Side-chain substitutions in a minibinder against ribosomal protein L9

The starting design was a 63-residue minibinder that laid two helices and their connecting loop against eukaryotic 60S ribosomal protein L9.

Target sequence: MIVGVTKGFEYKMRFVYAHFPINVTMANKGTRVEIRNFLGEKIVRVVECDPGVTVTRTVEVKDEIVLVGNDINCVSRTAALIQQICAVKRKDIRKFLDGIYVSAKGNVVKS

Starting binder sequence: HHHDPEDEALIESYYAQRERIFDEALDAAAKQGKAELSDEAFDATIAKVEELRERLIEALDNQ

Modelled complex:
Amino acid sequence: MIVGVTKGFEYKMRFVYAHFPINVTMANKGTRVEIRNFLGEKIVRVVECDPGVTVTRTVEVKDEIVLVGNDINCVSRTAALIQQICAVKRKDIRKFLDGIYVSAKGNVVKS
Amino acid sequence: HHHDPEDEALIESYYAQRERIFDEALDAAAKQGKAELSDEAFDATIAKVEELRERLIEALDNQ
């Protein structure tokens, strides 16, 4: 029986790509982020969320994920890891801005 | 081929500046009471990152 309003931190991130839609899925109840098809590559880029951080896909907004957690340092670090794992190799940096970028920093609002 | 330390430093600086450009855009939105970049603000910020990337390419080509 957990009923309550928990004040948490919420980051939103948007996918940016030119030709290969970035596929982001979550495993382990939202604590494992799996990124596929980045620049059309077949490797899977995996980020394990920091303690207390969960990631979900936004249903109504295409190409967006939401990170939620009670510790701002953990939320911020998880977002940074997602950005960094999509670092473009030197040869591809000349052509592509593809990545997953933080587009919002806020708090979870409860009614 | 070898990793060139000067190239690595330039690429590292690019990613740091790219993050700063987005942090600045988010800070500007926060001063207006907004937690989220509008579509227009996001696109403008991406355009700034594209300009930064072009400068990185020029720097890499001059090494």
């Amino acid at each position: 029986m957990i009923v309550g309003v928990t004040k948490g931190f919420e980051y939103k991130m948007r996918f940016v790509y030119a030709h290969f839609p970035i596929n982001v899925t979550m495993a382990n109840k939202g604590t494992r982020v799996e990124i596929r098809n980045f620049l059309g590559e077949k490797i899977v880029r995996v980020v394990e969320c920091d303690p207390g951080v969960t990631v979900t896909r936004t249903v109504e907004v295409k190409d967006e994920i939401v990170l939620v957690g009670n510790d701002i340092n953990c939320v911020s670090r998880t977002a940074a890891l997602i950005q960094q794992i999509c670092a473009v190799k030197r040869k591809d940096i000349r052509k592509f801005l593809d990545g997953i970028y933080v587009s919002a920093k806020g708090n979870v609002v409860k009614s | 081929h070898h990793h060139d330390p000067e190239d690595e430093a330039l690429i590292e600086s690019y990613y740091a500046q790219r993050e700063r450009i987005f942090d600045e855009a988010l800070d500007a939105a926060a001063k207006q009471g907004k937690a989220e970049l509008s579509d227009e603000a996001f696109d403008a910020t991406i355009a700034k990152v594209e300009e930064l990337r072009e400068r990185l390419i020029e720097a890499l080509d001059n090494q």

Every structure and binding outcome described here was computed, and none was measured.

The binder's loop ran alongside a target strand, with binder A35 and L37 making backbone hydrogen bonds to target K105 and S103. Binder R18, F22, F42 and I46 gathered around target Y101. Farther along, both helices met a target loop bearing R90, I93, R94 and L97. Acidic binder residues formed salt bridges with target K12, R14, R90, R94 and K105. Each candidate was made from, and compared with, the best design so far, called the working design.

Carrying F22W+F42L, the complex was predicted to be far less stable than that of the working design. Binder F22 had rested against target Y101, while F42 had touched target R14, V16, Y101 and S103. The candidate could not be placed reliably on the target. Enlarging one ring and removing the other may have spoiled the fit around Y101, but the two effects could not be separated.

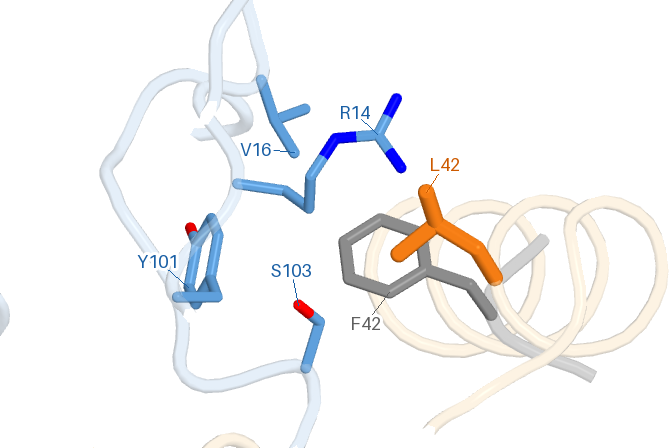
The F42L substitution beside target R14, V16, Y101 and S103, with the old side chain gray, the new one orange and target residues blue. Throughout, dashed lines are the polar contacts of just the one model drawn; the discussion ignores those that don't recur across predictions.

The L37Y candidate was expected to bind far less avidly than the working design. In the binder's loop, L37 had met target S103 through both packing and a backbone hydrogen bond. No dependable binding arrangement emerged with tyrosine, whose large ring may not fit where the two backbones lie so close.

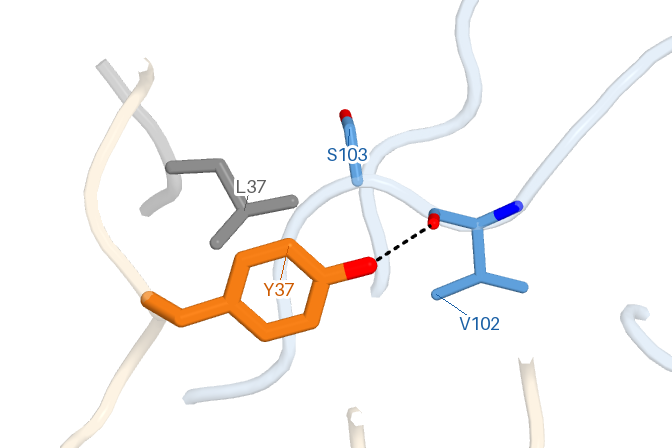
The L37Y substitution beside target V102 and S103.

Relative to the working design, E36D made a poorer predicted binder. Aspartate at this loop position kept the salt bridge to target K12 and the contact with A104, and no longer lay near the like charge of target E64. That would seem favorable, so the contacts did not explain the decline.

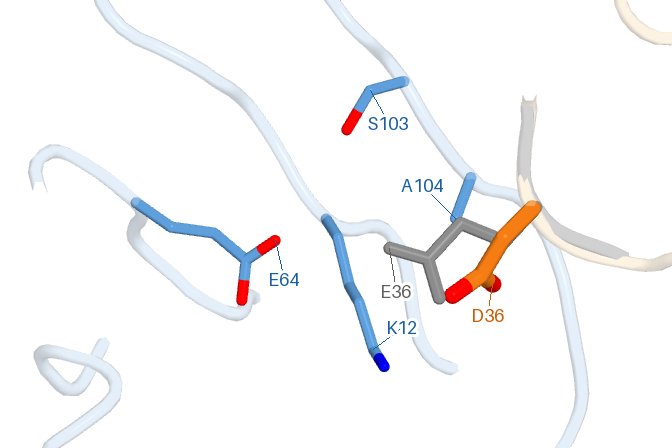
The E36D substitution with target K12, E64, S103 and A104.

When F42W was tried, the working design remained the better predicted binder. Tryptophan on the second helix reached the same target residues as phenylalanine, R14, V16, Y101 and S103, but binder I46 lost its contact with Y101. The larger ring may have made room for itself at its neighbor's expense.

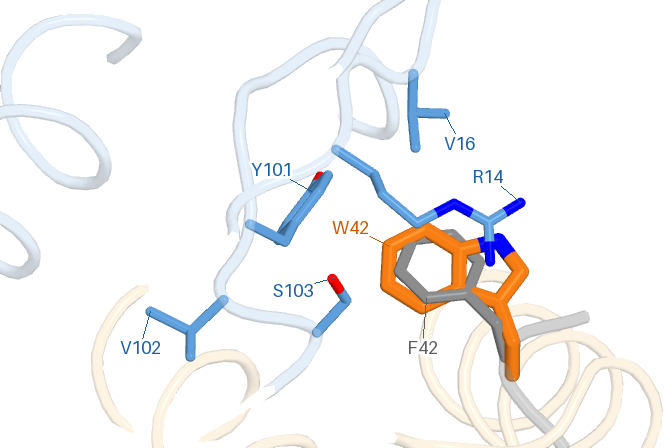
The F42W substitution among target R14, V16, Y101 and S103.

The computed effect of F22W+D39W was to weaken binding greatly. Binder F22 had touched target Y101, and binder D39 had paired with target R14; the candidate's position on the target was uncertain. Crowding near Y101 and removal of the acidic partner for R14 were both plausible causes, and neither was tested alone.

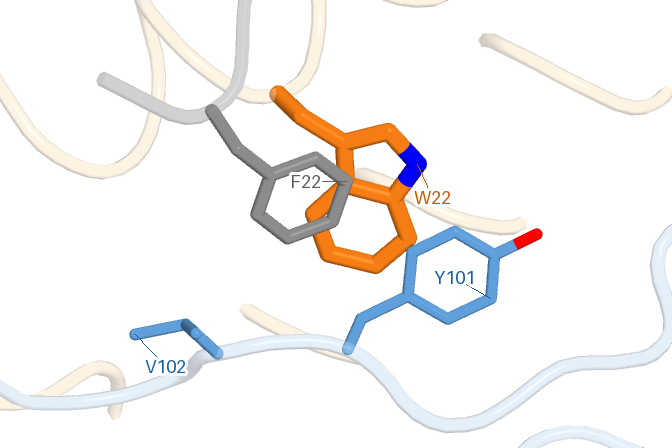
The F22W substitution beside target Y101 and V102.

With L26W, predicted binding became much worse. From the first helix, L26 had lain along the target strand from V102 to K105. The tryptophan version yielded no trustworthy complex, suggesting that the space against this strand suited a leucine but could not take a rigid double ring.

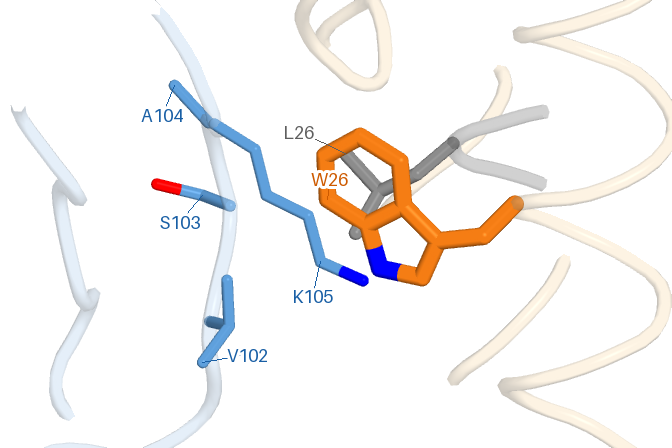
The L26W substitution along target V102, S103, A104 and K105.

Carrying R18F+F22I, the modelled complex appeared far less stable than that of the working design. Both original residues had leaned against target Y101, and R18 had also hydrogen-bonded to it. The new contacts could not be assigned with confidence. A phenylalanine side chain cannot supply that bond, and isoleucine has no aromatic face, so either substitution could have contributed.

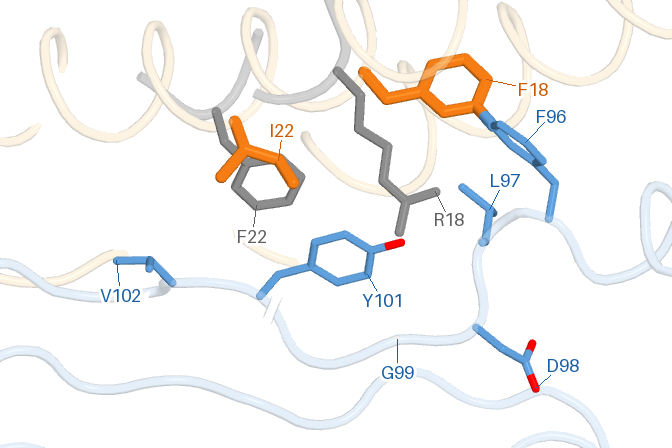
The R18F+F22I substitutions near target F96, L97, D98 and Y101.

The K34N+I46M candidate was expected to bind more avidly than the working design. Binder loop position 34 had no lasting contact with the target before or after. On the second helix, M46 kept the contact with target Y101 and also reached V16. Binder I11 and Y15 gained contacts with target F96, although binder R53 lost its hydrogen bond to the backbone of target R94. The longer, more flexible methionine plausibly filled the hydrophobic patch better, but a contribution from N34 could not be excluded. Both substitutions were carried forward.

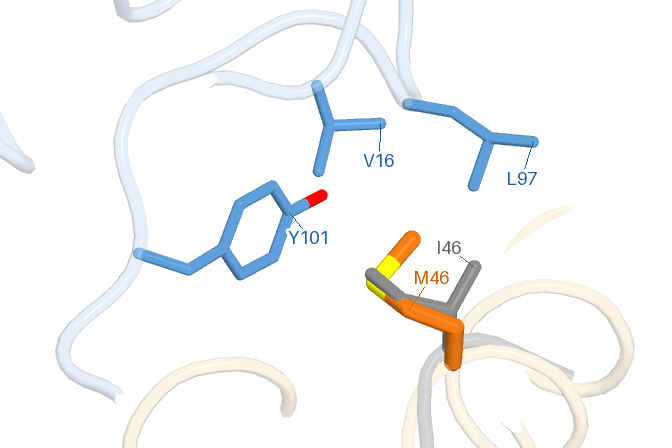
The I46M substitution with target V16, L97 and Y101.

Relative to this new working design, Y14V made a better predicted binder. Y14, on the first helix, had by now been touching target F96 and hydrogen-bonding to its backbone. Valine gave up the bond but kept the nonpolar contact, and binder R18 and V49 now met F96 too. Binder I11 exchanged target F96 for I93, and binder E36 lost a salt bridge to target R14. The smaller side chain may have let F96 settle between the helices, repaying the lost polar contacts. Y14V joined the working design.

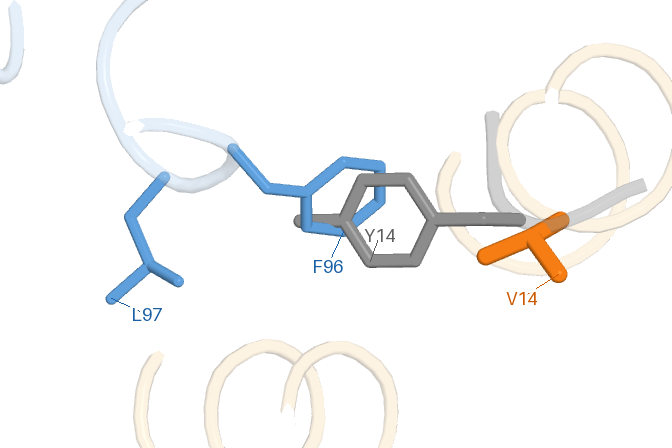
The Y14V substitution beside target F96 and L97.

When A35Q was introduced, the working design was roughly matched in predicted binding. Glutamine preserved the loop's backbone hydrogen bond to target K105 and added a contact with G106. The extra contact brought no evident benefit, and alanine was retained.

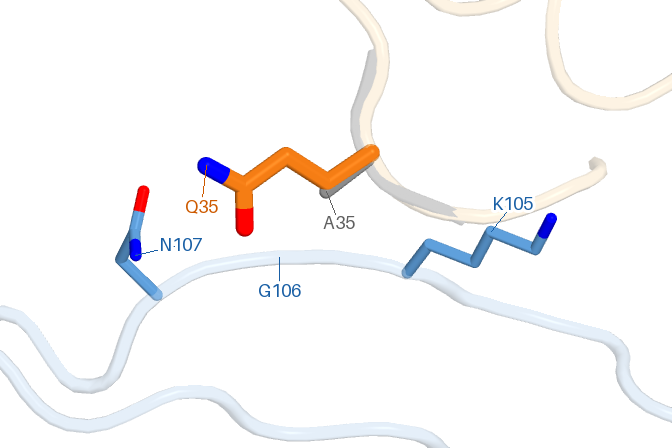
The A35Q substitution near target K105, G106 and N107.

The computed effect of I11V was to weaken binding. On the first helix, I11 had pressed against target R90 and I93, whereas valine only grazed them and V88. The salt bridge from binder D61 to R90 also disappeared. One carbon shorter, valine apparently lacked the reach to hold this part of the target loop.

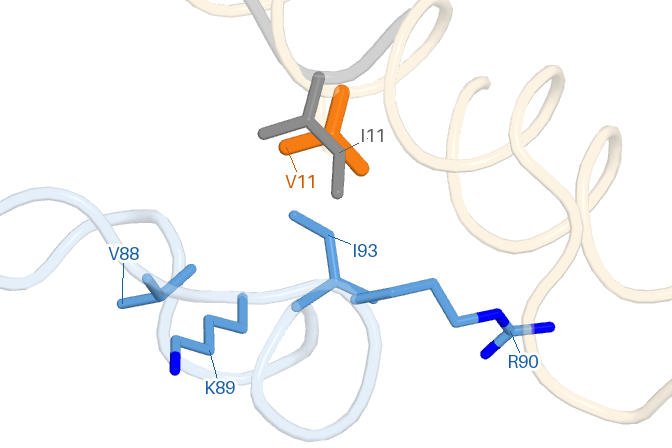
The I11V substitution with target V88, K89, R90 and I93.

With A41E+M46I, predicted binding became much worse. Binder position 41 made no persistent target contact in either form. M46 had spanned target V16, L97 and Y101, but isoleucine reached only Y101. Target F96 lost its contacts with binder L52 and L56 and its backbone hydrogen bond with binder R18, and new bonds from binder E36 and L37 to target R14 did not compensate. This again suggested that methionine's reach mattered, though E41 might have shared the blame.

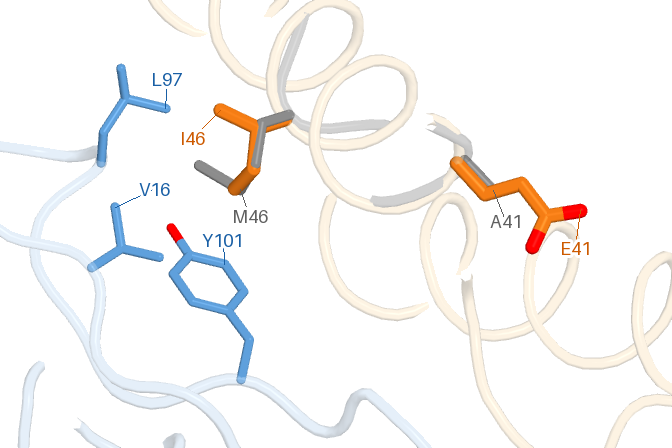
The A41E+M46I substitutions with target V16, L97 and Y101.

Carrying A35S, the modelled complex appeared about as stable as that of the working design, which was kept. Serine, like alanine and glutamine, made the backbone hydrogen bond to target K105. A bond made by the main chain probably explained why all three side chains served similarly.

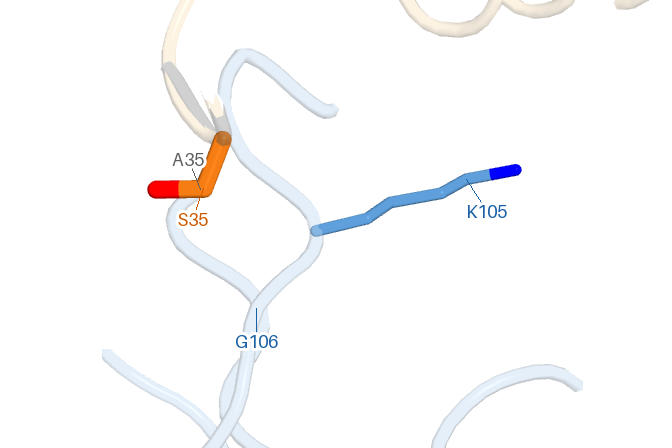
The A35S substitution beside target K105 and G106.

The D7A+F22M candidate was expected to bind less avidly than the working design. Binder D7 had lain against target R90 in a salt bridge, while alanine scarcely reached it. M22 still touched target Y101, but binder M46 lost target V16 and L97, and binder R18 lost its bond to the backbone of target F96. The missing charge pair, looser packing without the ring, or both could have been responsible.

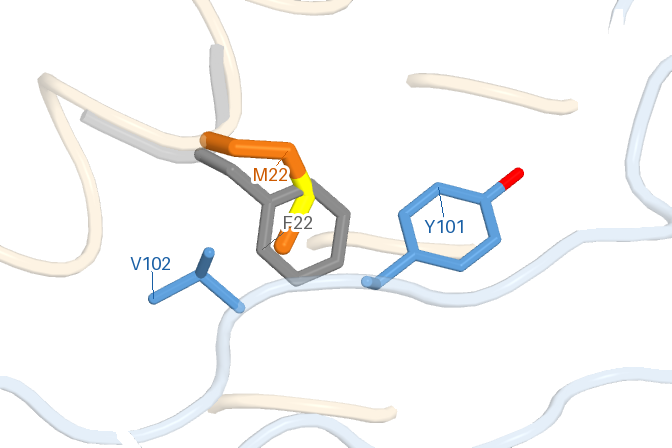
The F22M substitution beside target Y101 and V102.

Relative to the working design, D7E+E19Q made a poorer predicted binder. On the first helix, E7 kept the salt bridge to target R90 but not the close packing. Q19 hydrogen-bonded to target Q83, where E19 had only brushed Q83 and Q84. Binder L56 lost target F96, and the backbone of binder L60 lost its bond to R90. The longer acid may have repositioned R90, although its effect was not isolated.

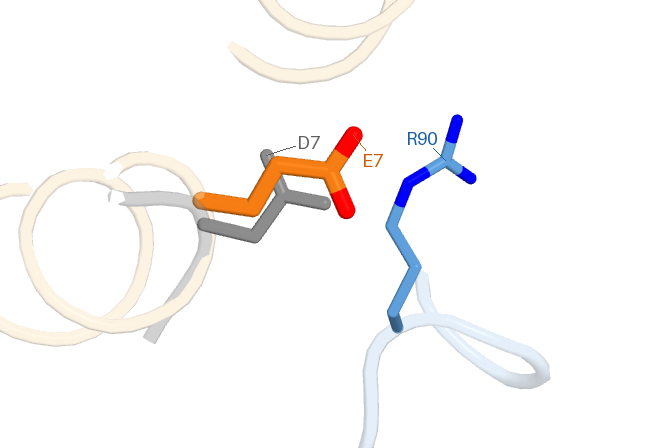
The D7E substitution beside target R90.

When L56I was tried, the working design remained the better predicted binder. Leucine on the second helix had touched both target I93 and F96, but isoleucine touched only I93. Binder L60 and D61 also lost their bonds to target R90. Since the two side chains are the same size, the cost probably came from shape, with isoleucine branching closer to the backbone.

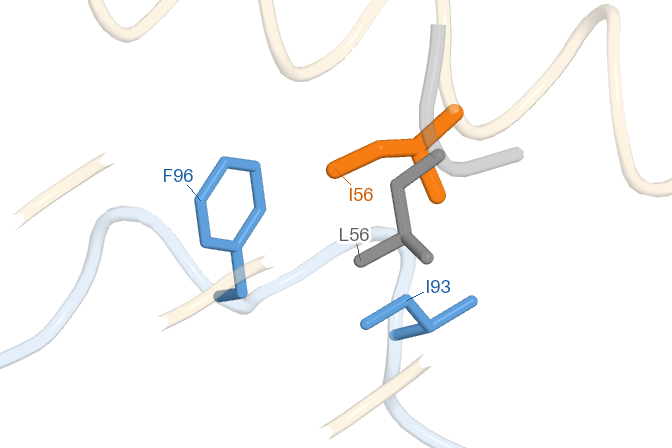
The L56I substitution with target I93 and F96.

The best design overall carried Y14V+K34N+I46M. It was predicted to bind far better than the starting design, and its interface was modelled with confidence.

Final binder sequence: HHHDPEDEALIESVYAQRERIFDEALDAAAKQGNAELSDEAFDATMAKVEELRERLIEALDNQ

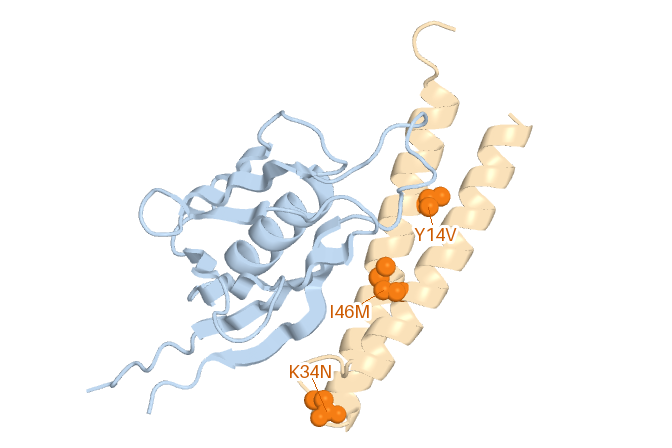
The whole final complex, with the target pale blue, the binder pale orange and side chains that differ from the start shown as orange spheres.

The predictions favored a binder that closely surrounded the target's aromatic residues Y101 and F96. Around Y101, this meant a hydrogen-bonding arginine at binder position 18, phenylalanines at 22 and 42, and a flexible methionine at 46, although 18, 22 and 46 were only varied alongside other positions. Around target F96 and I93, it meant a small valine at binder position 14, isoleucine at 11 and leucine at 56. Along the target strand, leucines suited binder positions 26 and 37, while position 35 bonded through its backbone and accepted alanine, serine or glutamine.

The favored design also kept acidic partners for the target's basic residues: binder D7 and D61 for R90, D23 for K105, E36 for K12 and D39 for R14. The predictions argued against bulkier aromatics at binder positions 26, 37 and 42, and possibly 22, against shortening 11 or 36, and against moving the branch at 56. Above all, they favored side chains that fitted their own sites while preserving their neighbors' packing against the target.